The target is UPF0102 protein BSPP4475_07760, from the Terrabacteria group.

Target sequence: MSHRRRALGQRGEQIAALFLQQKGYRVIERNVRTRQGEIDLIAWDGDVLVFVEVRTRTSTAYGTAAESVTWRKQRKLRELALAYLQHYEKSVPRFRFDVVAICCRPDQSPEIEHITHAF

Starting nanobody, numbered sequentially along the chain: QVQLVETGGGLVQPGGSLRLSCTASGFLVSLAINTWYRQAPGKQRELVAVITGKEAKTNYTDSVRGRFTISRDNTKNMVYLQMNSLKPEDTAVYYCNVFPSDSWGQGTQVTVSS

Structure prediction before any mutation:
């Protein structure tokens, strides 16, 4: 189960990275680990450094992909981003948090949803 | 139950072309996120191409952009990968897959060698 779930997450992140690259983002990091956890993707959108949470939605749960990221998860991602920035060698004038949701519900057309400034 | 069968691989010289086919059962390719992966000897499986949803939007990894084309035939429930201008670094076993399924076929070997 852990290997299967880990492999699914990795495939979702690969799809999200390709999607962002097609939109002109420059993906610079994948599965970044800090002392407190992991960040799924980090990419430049022009001069904005973007921290990306990738989510796969396969259930009938309601709400947007941004709404599915809990306040505690949002706080954790902000902490991870700050830790990353403390060790980044270059000036980072702007940064933000995005969500990429891969929606694969059984009875619906699949979609890749990109929510900028998600939190 | 999702089943995927890849065909069309072979030995080809650099600069040549091949068309890979993926026969799908257990889902409609028109309503899925269809992918091609490849795995070269000693390397991890890597995502090559994606075709999504009703609009058939496509995305490619940089190393194949402009040379490979993913497509599908909804009537035959098949997915294709047209590979042009093949290079030795394209040598790999190619797999089709439907995200998020963990079902994989046997793959089809593509060998690009002079």
């Amino acid at each position: 189960m852990s290997h299967r779930r880990r492999a699914l997450g990795q495939r979702g992140e690969q799809i999200a990275a390709l999607f962002l690259q097609q939109k002109g983002y420059r993906v610079i990091e994948r599965n970044v680990r800090t002392r407190q956890g992991e960040i799924d993707l980090i990419a430049w959108d022009g001069d904005v450094l973007v921290f990306v949470e990738v989510r796969t939605r396969t259930s009938t749960a309601y709400g947007t992909a941004a709404e599915s990221v809990t306040w505690r998860k949002q706080r954790k991602l902000r902490e991870l981003a700050l830790a990353y920035l403390q060790h980044y060698e270059k000036s980072v004038p702007r940064f933000r948090f995005d969500v990429v949701a891969i929606c694969c519900r059984p009875d619906q057309s699949p979609e890749i949803e990109h929510i900028t400034h998600a939190f | 139950q999702v089943q995927l069968v890849e065909t069309g691989g072979g030995l080809v010289q650099p600069g040549g072309s091949l068309r890979l086919s993926c026969t799908a059962s257990g889902f409609l390719v028109s309503l899925a996120i269809n992918t091609w992966y490849r795995q070269a000897p000693g390397k991890q499986r890597e995502l090559v191409a994606v075709i999504t949803g009703k609009e058939a939007k496509t995305n490619y990894t940089d190393s194949v952009r402009g040379r490979f084309t993913i497509s599908r035939d909804n009537t035959k429930n098949m997915v294709y990968l047209q590979m042009n201008s093949l290079k030795p670094e394209d040598t790999a076993v190619y797999y089709c897959n439907v995200f998020p399924s963990d079902s994989w076929g046997q793959g089809t070997q593509v060998t690009v060698s002079s």

All structures and changes in binding described here are computed predictions, not measurements.

The first design combines T52R in the binder's CDR2 with P100L in CDR3. T52 only grazes target I112, while P100 rests on target C104 and hydrogen-bonds to R11 through its backbone. Scored against the target, the variant shows a large loss in predicted affinity. No reliable bound structure emerges, so there are no new contacts to read. A long, charged arginine may fit poorly beside nonpolar I112, but this design cannot separate the two edits.

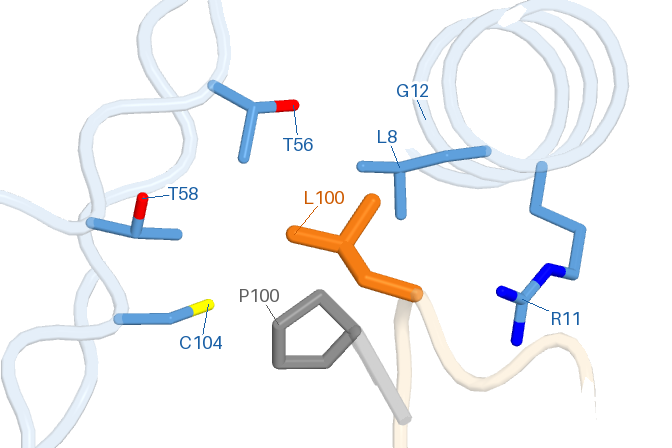
P100L laid onto the starting pose near target L8, R11 and C104, with the old side chain gray, the new one orange and target residues blue. These views use one predicted model apiece and draw its polar contacts as dashes; the text counts only contacts that most of the models share.

D102S changes a CDR3 aspartate that lies against target R4 and forms a salt bridge with it. It would seem that the edit leaves predicted affinity about where it was. Serine still lies against R4 and now hydrogen-bonds to it, which suggests that a neutral polar partner can stand in for the charge. The starting design remains the running best.

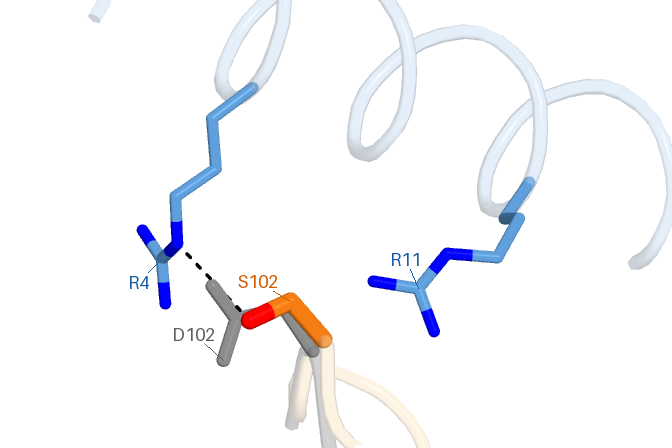
D102S with target R4 and R11.

K54R replaces a CDR2 lysine that leans on S109 in a target loop. Predicted binding by the variant resembles that of the running best. R54 makes a backbone hydrogen bond to S109, but exchanging one long, positive side chain for another apparently offers little, and the edit is not kept.

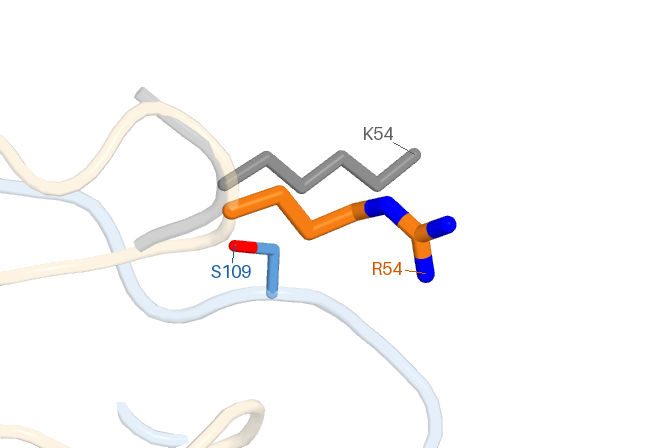
K54R with target S109.

Next is T52I alone, at the CDR2 threonine that just reaches target I112. The prediction is an improvement on the running best. I52 packs against both P110 and I112 of the target, and binder L31 now meets S109. Isoleucine keeps threonine's branched shape but is larger and has no hydroxyl, so it probably covers this nonpolar patch better. T52I is carried forward as the running best.

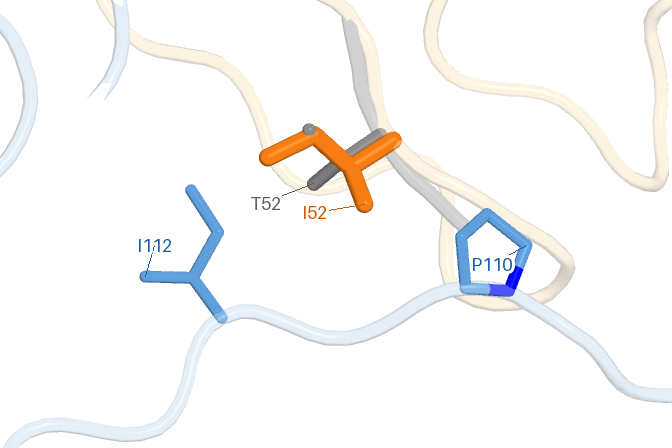
T52I with target P110 and I112.

S101V alters a CDR3 serine whose backbone hydrogen-bonds to target R11. Scored against the target, this variant shows essentially no change in computed affinity. Valine keeps the bond, as is reasonable for a contact made by the main chain. A backbone hydrogen bond from binder Y60 to target Q22 disappears at no evident cost. The edit is not kept.

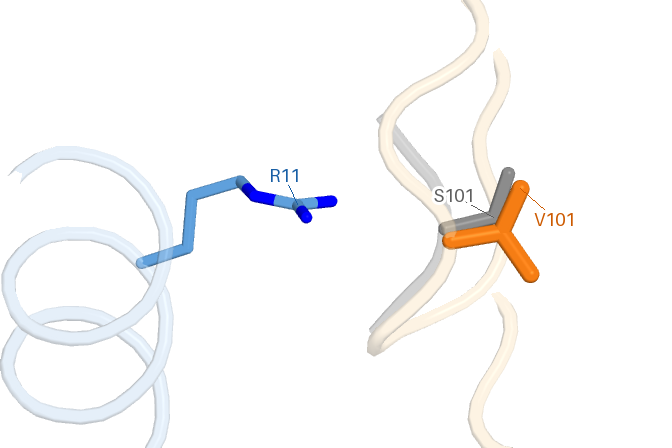
S101V with target R11.

The next design pairs I33V in CDR1 with T58V in CDR2. In the running best, I33 sits against target P110 and binder T58 has a backbone hydrogen bond to target Q22. The pair appears to leave predicted affinity much as it was. V33 still reaches P110, whereas V58 only brushes Q22, and the bond from binder Y60 is lost too. Binder N59 gains a hydrogen bond to the backbone of target L18, and binder P100 meets target L8, so gains and losses may cancel. Neither edit is kept.

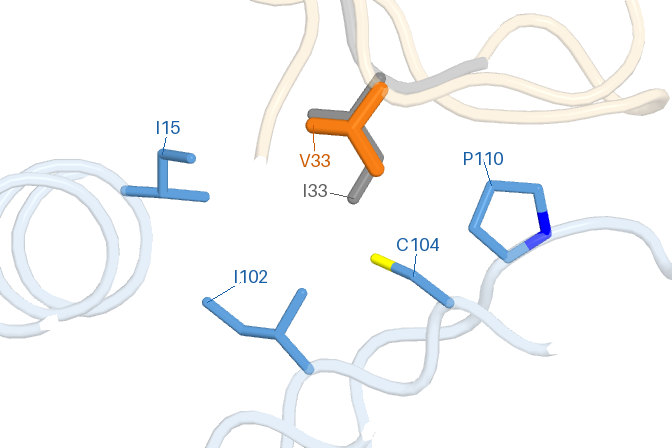
I33V with target I15, I102, C104 and P110.

F99W and P100F are made together in CDR3. F99 is nestled among target L8, R11, G12 and I15 on a helix and T56, I102 and C104 on strands, and P100 has its backbone bond to R11. Predicted binding trails that of the running best by a wide margin, and the pair is dropped. W99 touches the same residues and adds a backbone bond to R11, and binder D102 gains a salt bridge to R11. However, F100 only skims R4 and R11, and binder N97 loses its hydrogen bond to R11. Binder L31 and Y60 also lose contacts. Two enlarged neighbors may be more than this pocket accommodates, though neither can be blamed individually.

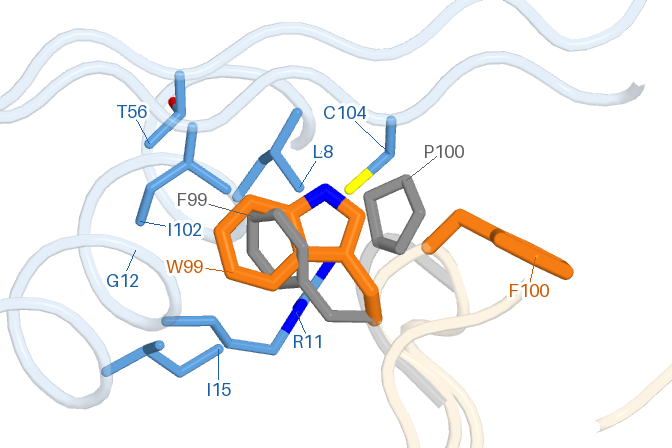
F99W and P100F with target L8, R11, G12, I15, T56, I102 and C104.

S101D puts an acidic residue in place of the CDR3 serine that bonds to target R11 through its backbone. The modelled result is no real change from the running best. That bond persists, the link from binder Y60 to target Q22 is lost, and the aspartate forms no salt bridge. As with valine, the side chain seems to matter little, and the running best stands.

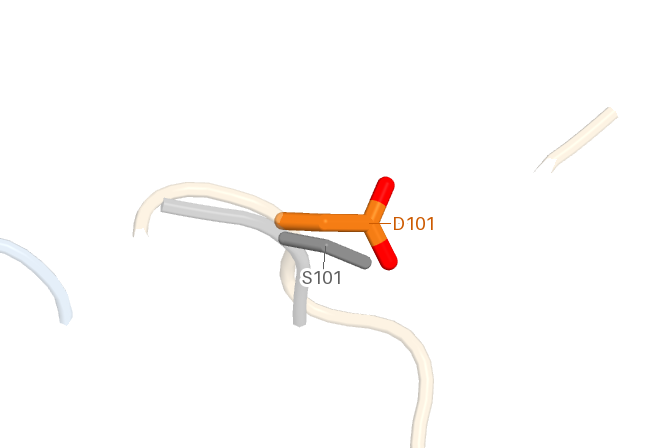
S101D, with no target residue close enough to be drawn.

P100L and S101V now appear together, replacing two CDR3 residues with backbone bonds to target R11. Against the target, the variant shows little change in predicted affinity and is not kept. V101 retains its bond, while L100 trades its own for packing on target L8 and C104. That nonpolar contact may offset the contacts lost by binder L31, Y60 and N97. Since leucine is tolerated here, T52R becomes the likelier cause of the first design's loss, although the backgrounds differ.

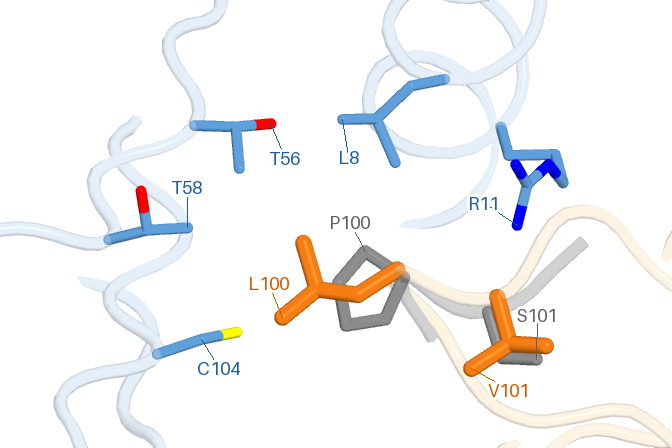
P100L and S101V with target L8, R11, T56, T58 and C104.

Another design joins L28T in CDR1 with S101D. L28 has no consistent contact with the target, and S101 has its backbone bond to target R11. It would seem that the two edits leave predicted affinity higher. The contacts do not explain why: T28 makes no lasting contact either, D101 keeps the same bond, and binder Y60 loses its bond to target Q22. S101D alone was neutral, which points to L28T or to the combination, perhaps through an effect on loop shape. Both edits join T52I in the running best.

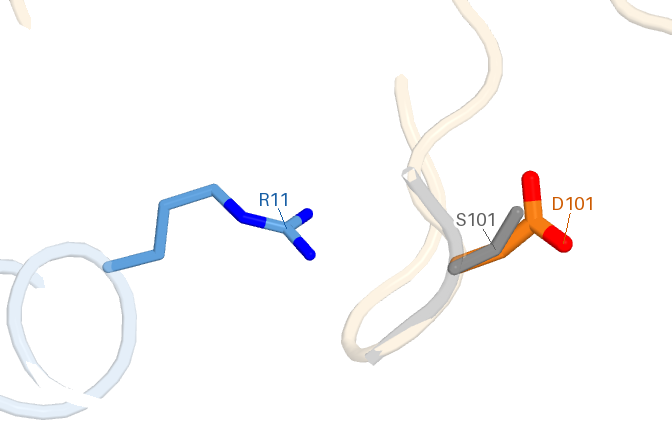
S101D with target R11.

A32F in CDR1 and G53H in CDR2 place rings where the binder has very small residues. A32 lightly touches target P110, and G53 lightly touches S109 and P110. Computed binding falls behind that of the running best, so both edits are dropped. F32 adds no contact. H53 packs on target P110 and E111, but binder L31 and K54 both lose their hold on S109. The added bulk plausibly pushes the binder away from this target loop.

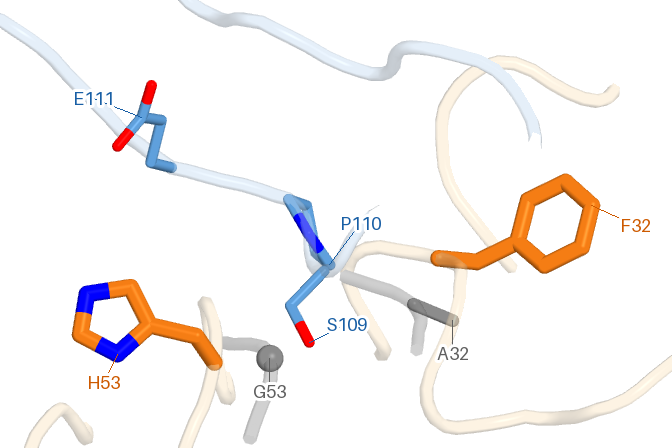
G53H and A32F with target S109, P110 and E111.

N59R in CDR2 comes with D102P in CDR3. N59 lies against L18 and Q22 on the target helix, and binder D102 forms the salt bridge to target R4. The prediction is a large regression from the running best, with no dependable bound structure. Arginine could crowd the helix, while proline removes the polar partner for R4 and restricts the backbone. Either edit could be responsible, and neither is kept.

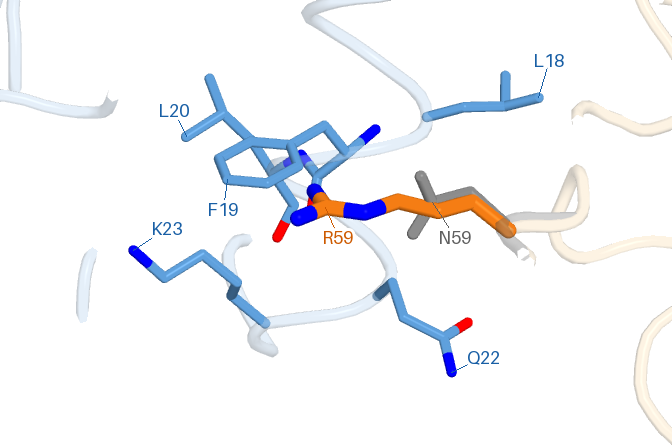
N59R laid onto the running best's pose, with target L18, F19, L20, Q22 and K23.

I52L and K54R are conservative edits in CDR2. I52 covers target P110 and I112, and K54 rests on target S109 with a backbone hydrogen bond to it. Scored against the target, the variant has about the same predicted affinity. Both new residues reproduce the old contacts, suggesting that position 52 needs a nonpolar side chain of this size more than a particular branching pattern. The running best is unchanged.

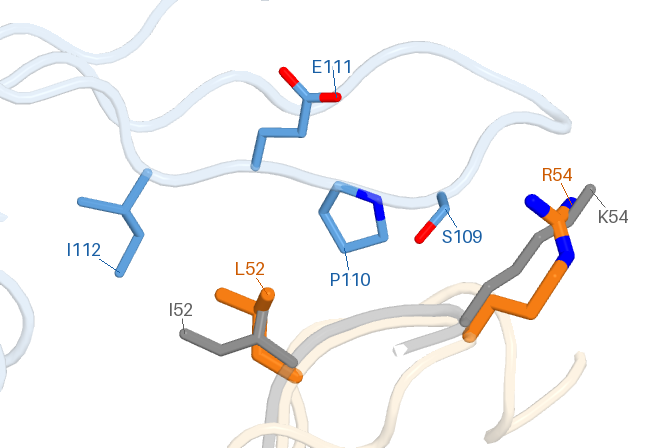
I52L and K54R with target S109, P110, E111 and I112.

G53Y, made alone, replaces the CDR2 glycine that skirts target S109 and P110. It would seem that this edit lowers predicted affinity, and it is dropped. Y53 hardly reaches S109. Binder I52 loses P110, L31 loses S109, and K54 loses its backbone bond to S109. New contacts from binder V50 to target I15 and from N59 to the L18 backbone evidently do not compensate. Together with the G53H design, this suggests that the turn needs glycine's small size or flexibility to stay close to the target.

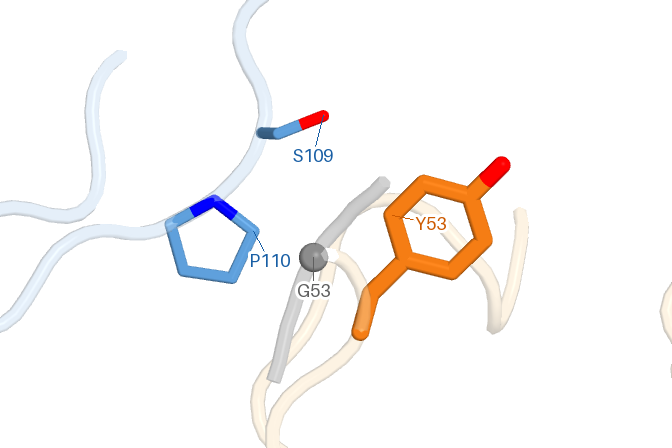
G53Y with target S109 and P110.

K54R returns alone on the current running best, where the lysine both packs against target S109 and bonds to it through the backbone. Modelled binding is on a par with that of the running best. Arginine preserves both interactions, so the two residues again look interchangeable, and lysine stays.

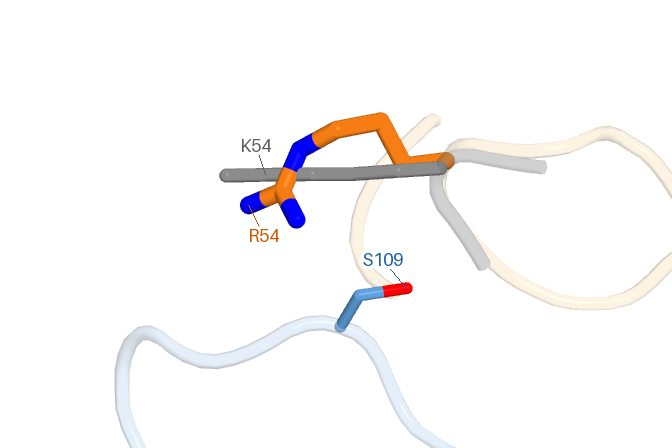
K54R with target S109.

N59H changes the CDR2 asparagine that lies on target L18 and Q22. The predicted outcome is no appreciable change from the running best. Histidine keeps those contacts and extends to target F19. There seems to be room for a modest ring, but the extra contact brings no clear benefit, and the edit is not kept.

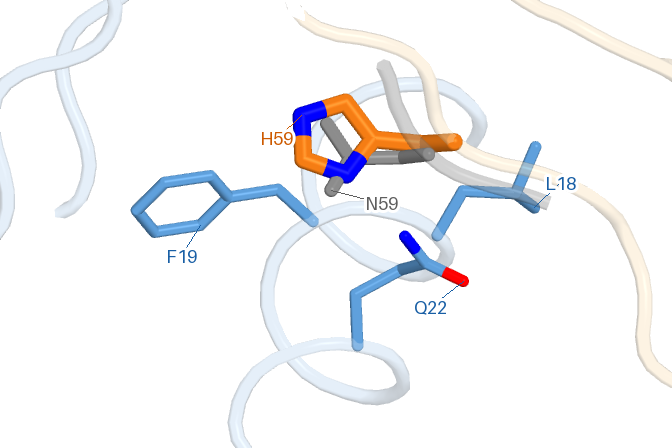
N59H with target L18, F19 and Q22.

The best design overall carries L28T, T52I and S101D. It is predicted to bind far better than the starting nanobody, and its interface is modelled with confidence.

Final sequence: QVQLVETGGGLVQPGGSLRLSCTASGFTVSLAINTWYRQAPGKQRELVAVIIGKEAKTNYTDSVRGRFTISRDNTKNMVYLQMNSLKPEDTAVYYCNVFPDDSWGQGTQVTVSS

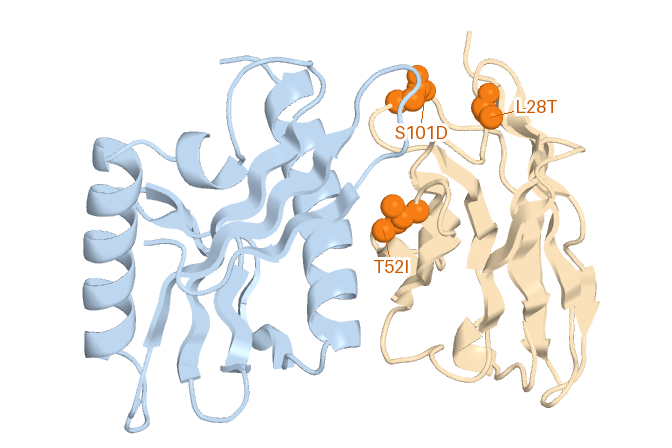
The whole final complex, with the target pale blue, the binder pale orange and the side chains that differ from the start as orange spheres.

The predictions favor a binder that fills the target's pocket between helix and strands with F99, while N97 and the backbone at positions 100 and 101 hydrogen-bond to target R11. Position 101 accepts serine, valine or aspartate, and either aspartate or serine at 102 can partner target R4. Along the target helix, framework L47 covers Q14, I15 and L18, framework Y37 and R65 bond to Q14 and Q22 respectively, and asparagine or histidine suits position 59.

On the other side, the predictions favor isoleucine or leucine at binder position 52 against target P110 and I112. Binder L31, I33 and a lysine or arginine at 54 hold the neighboring target loop, with glycine kept at 53. Threonine at 28 is favored alongside D101, though no contact accounts for it. The predictions argue against large rings at 53 and against enlarging 99 and 100 together. Arginine at 52 or 59 and proline at 102 also warrant caution, although each appears only in a paired edit.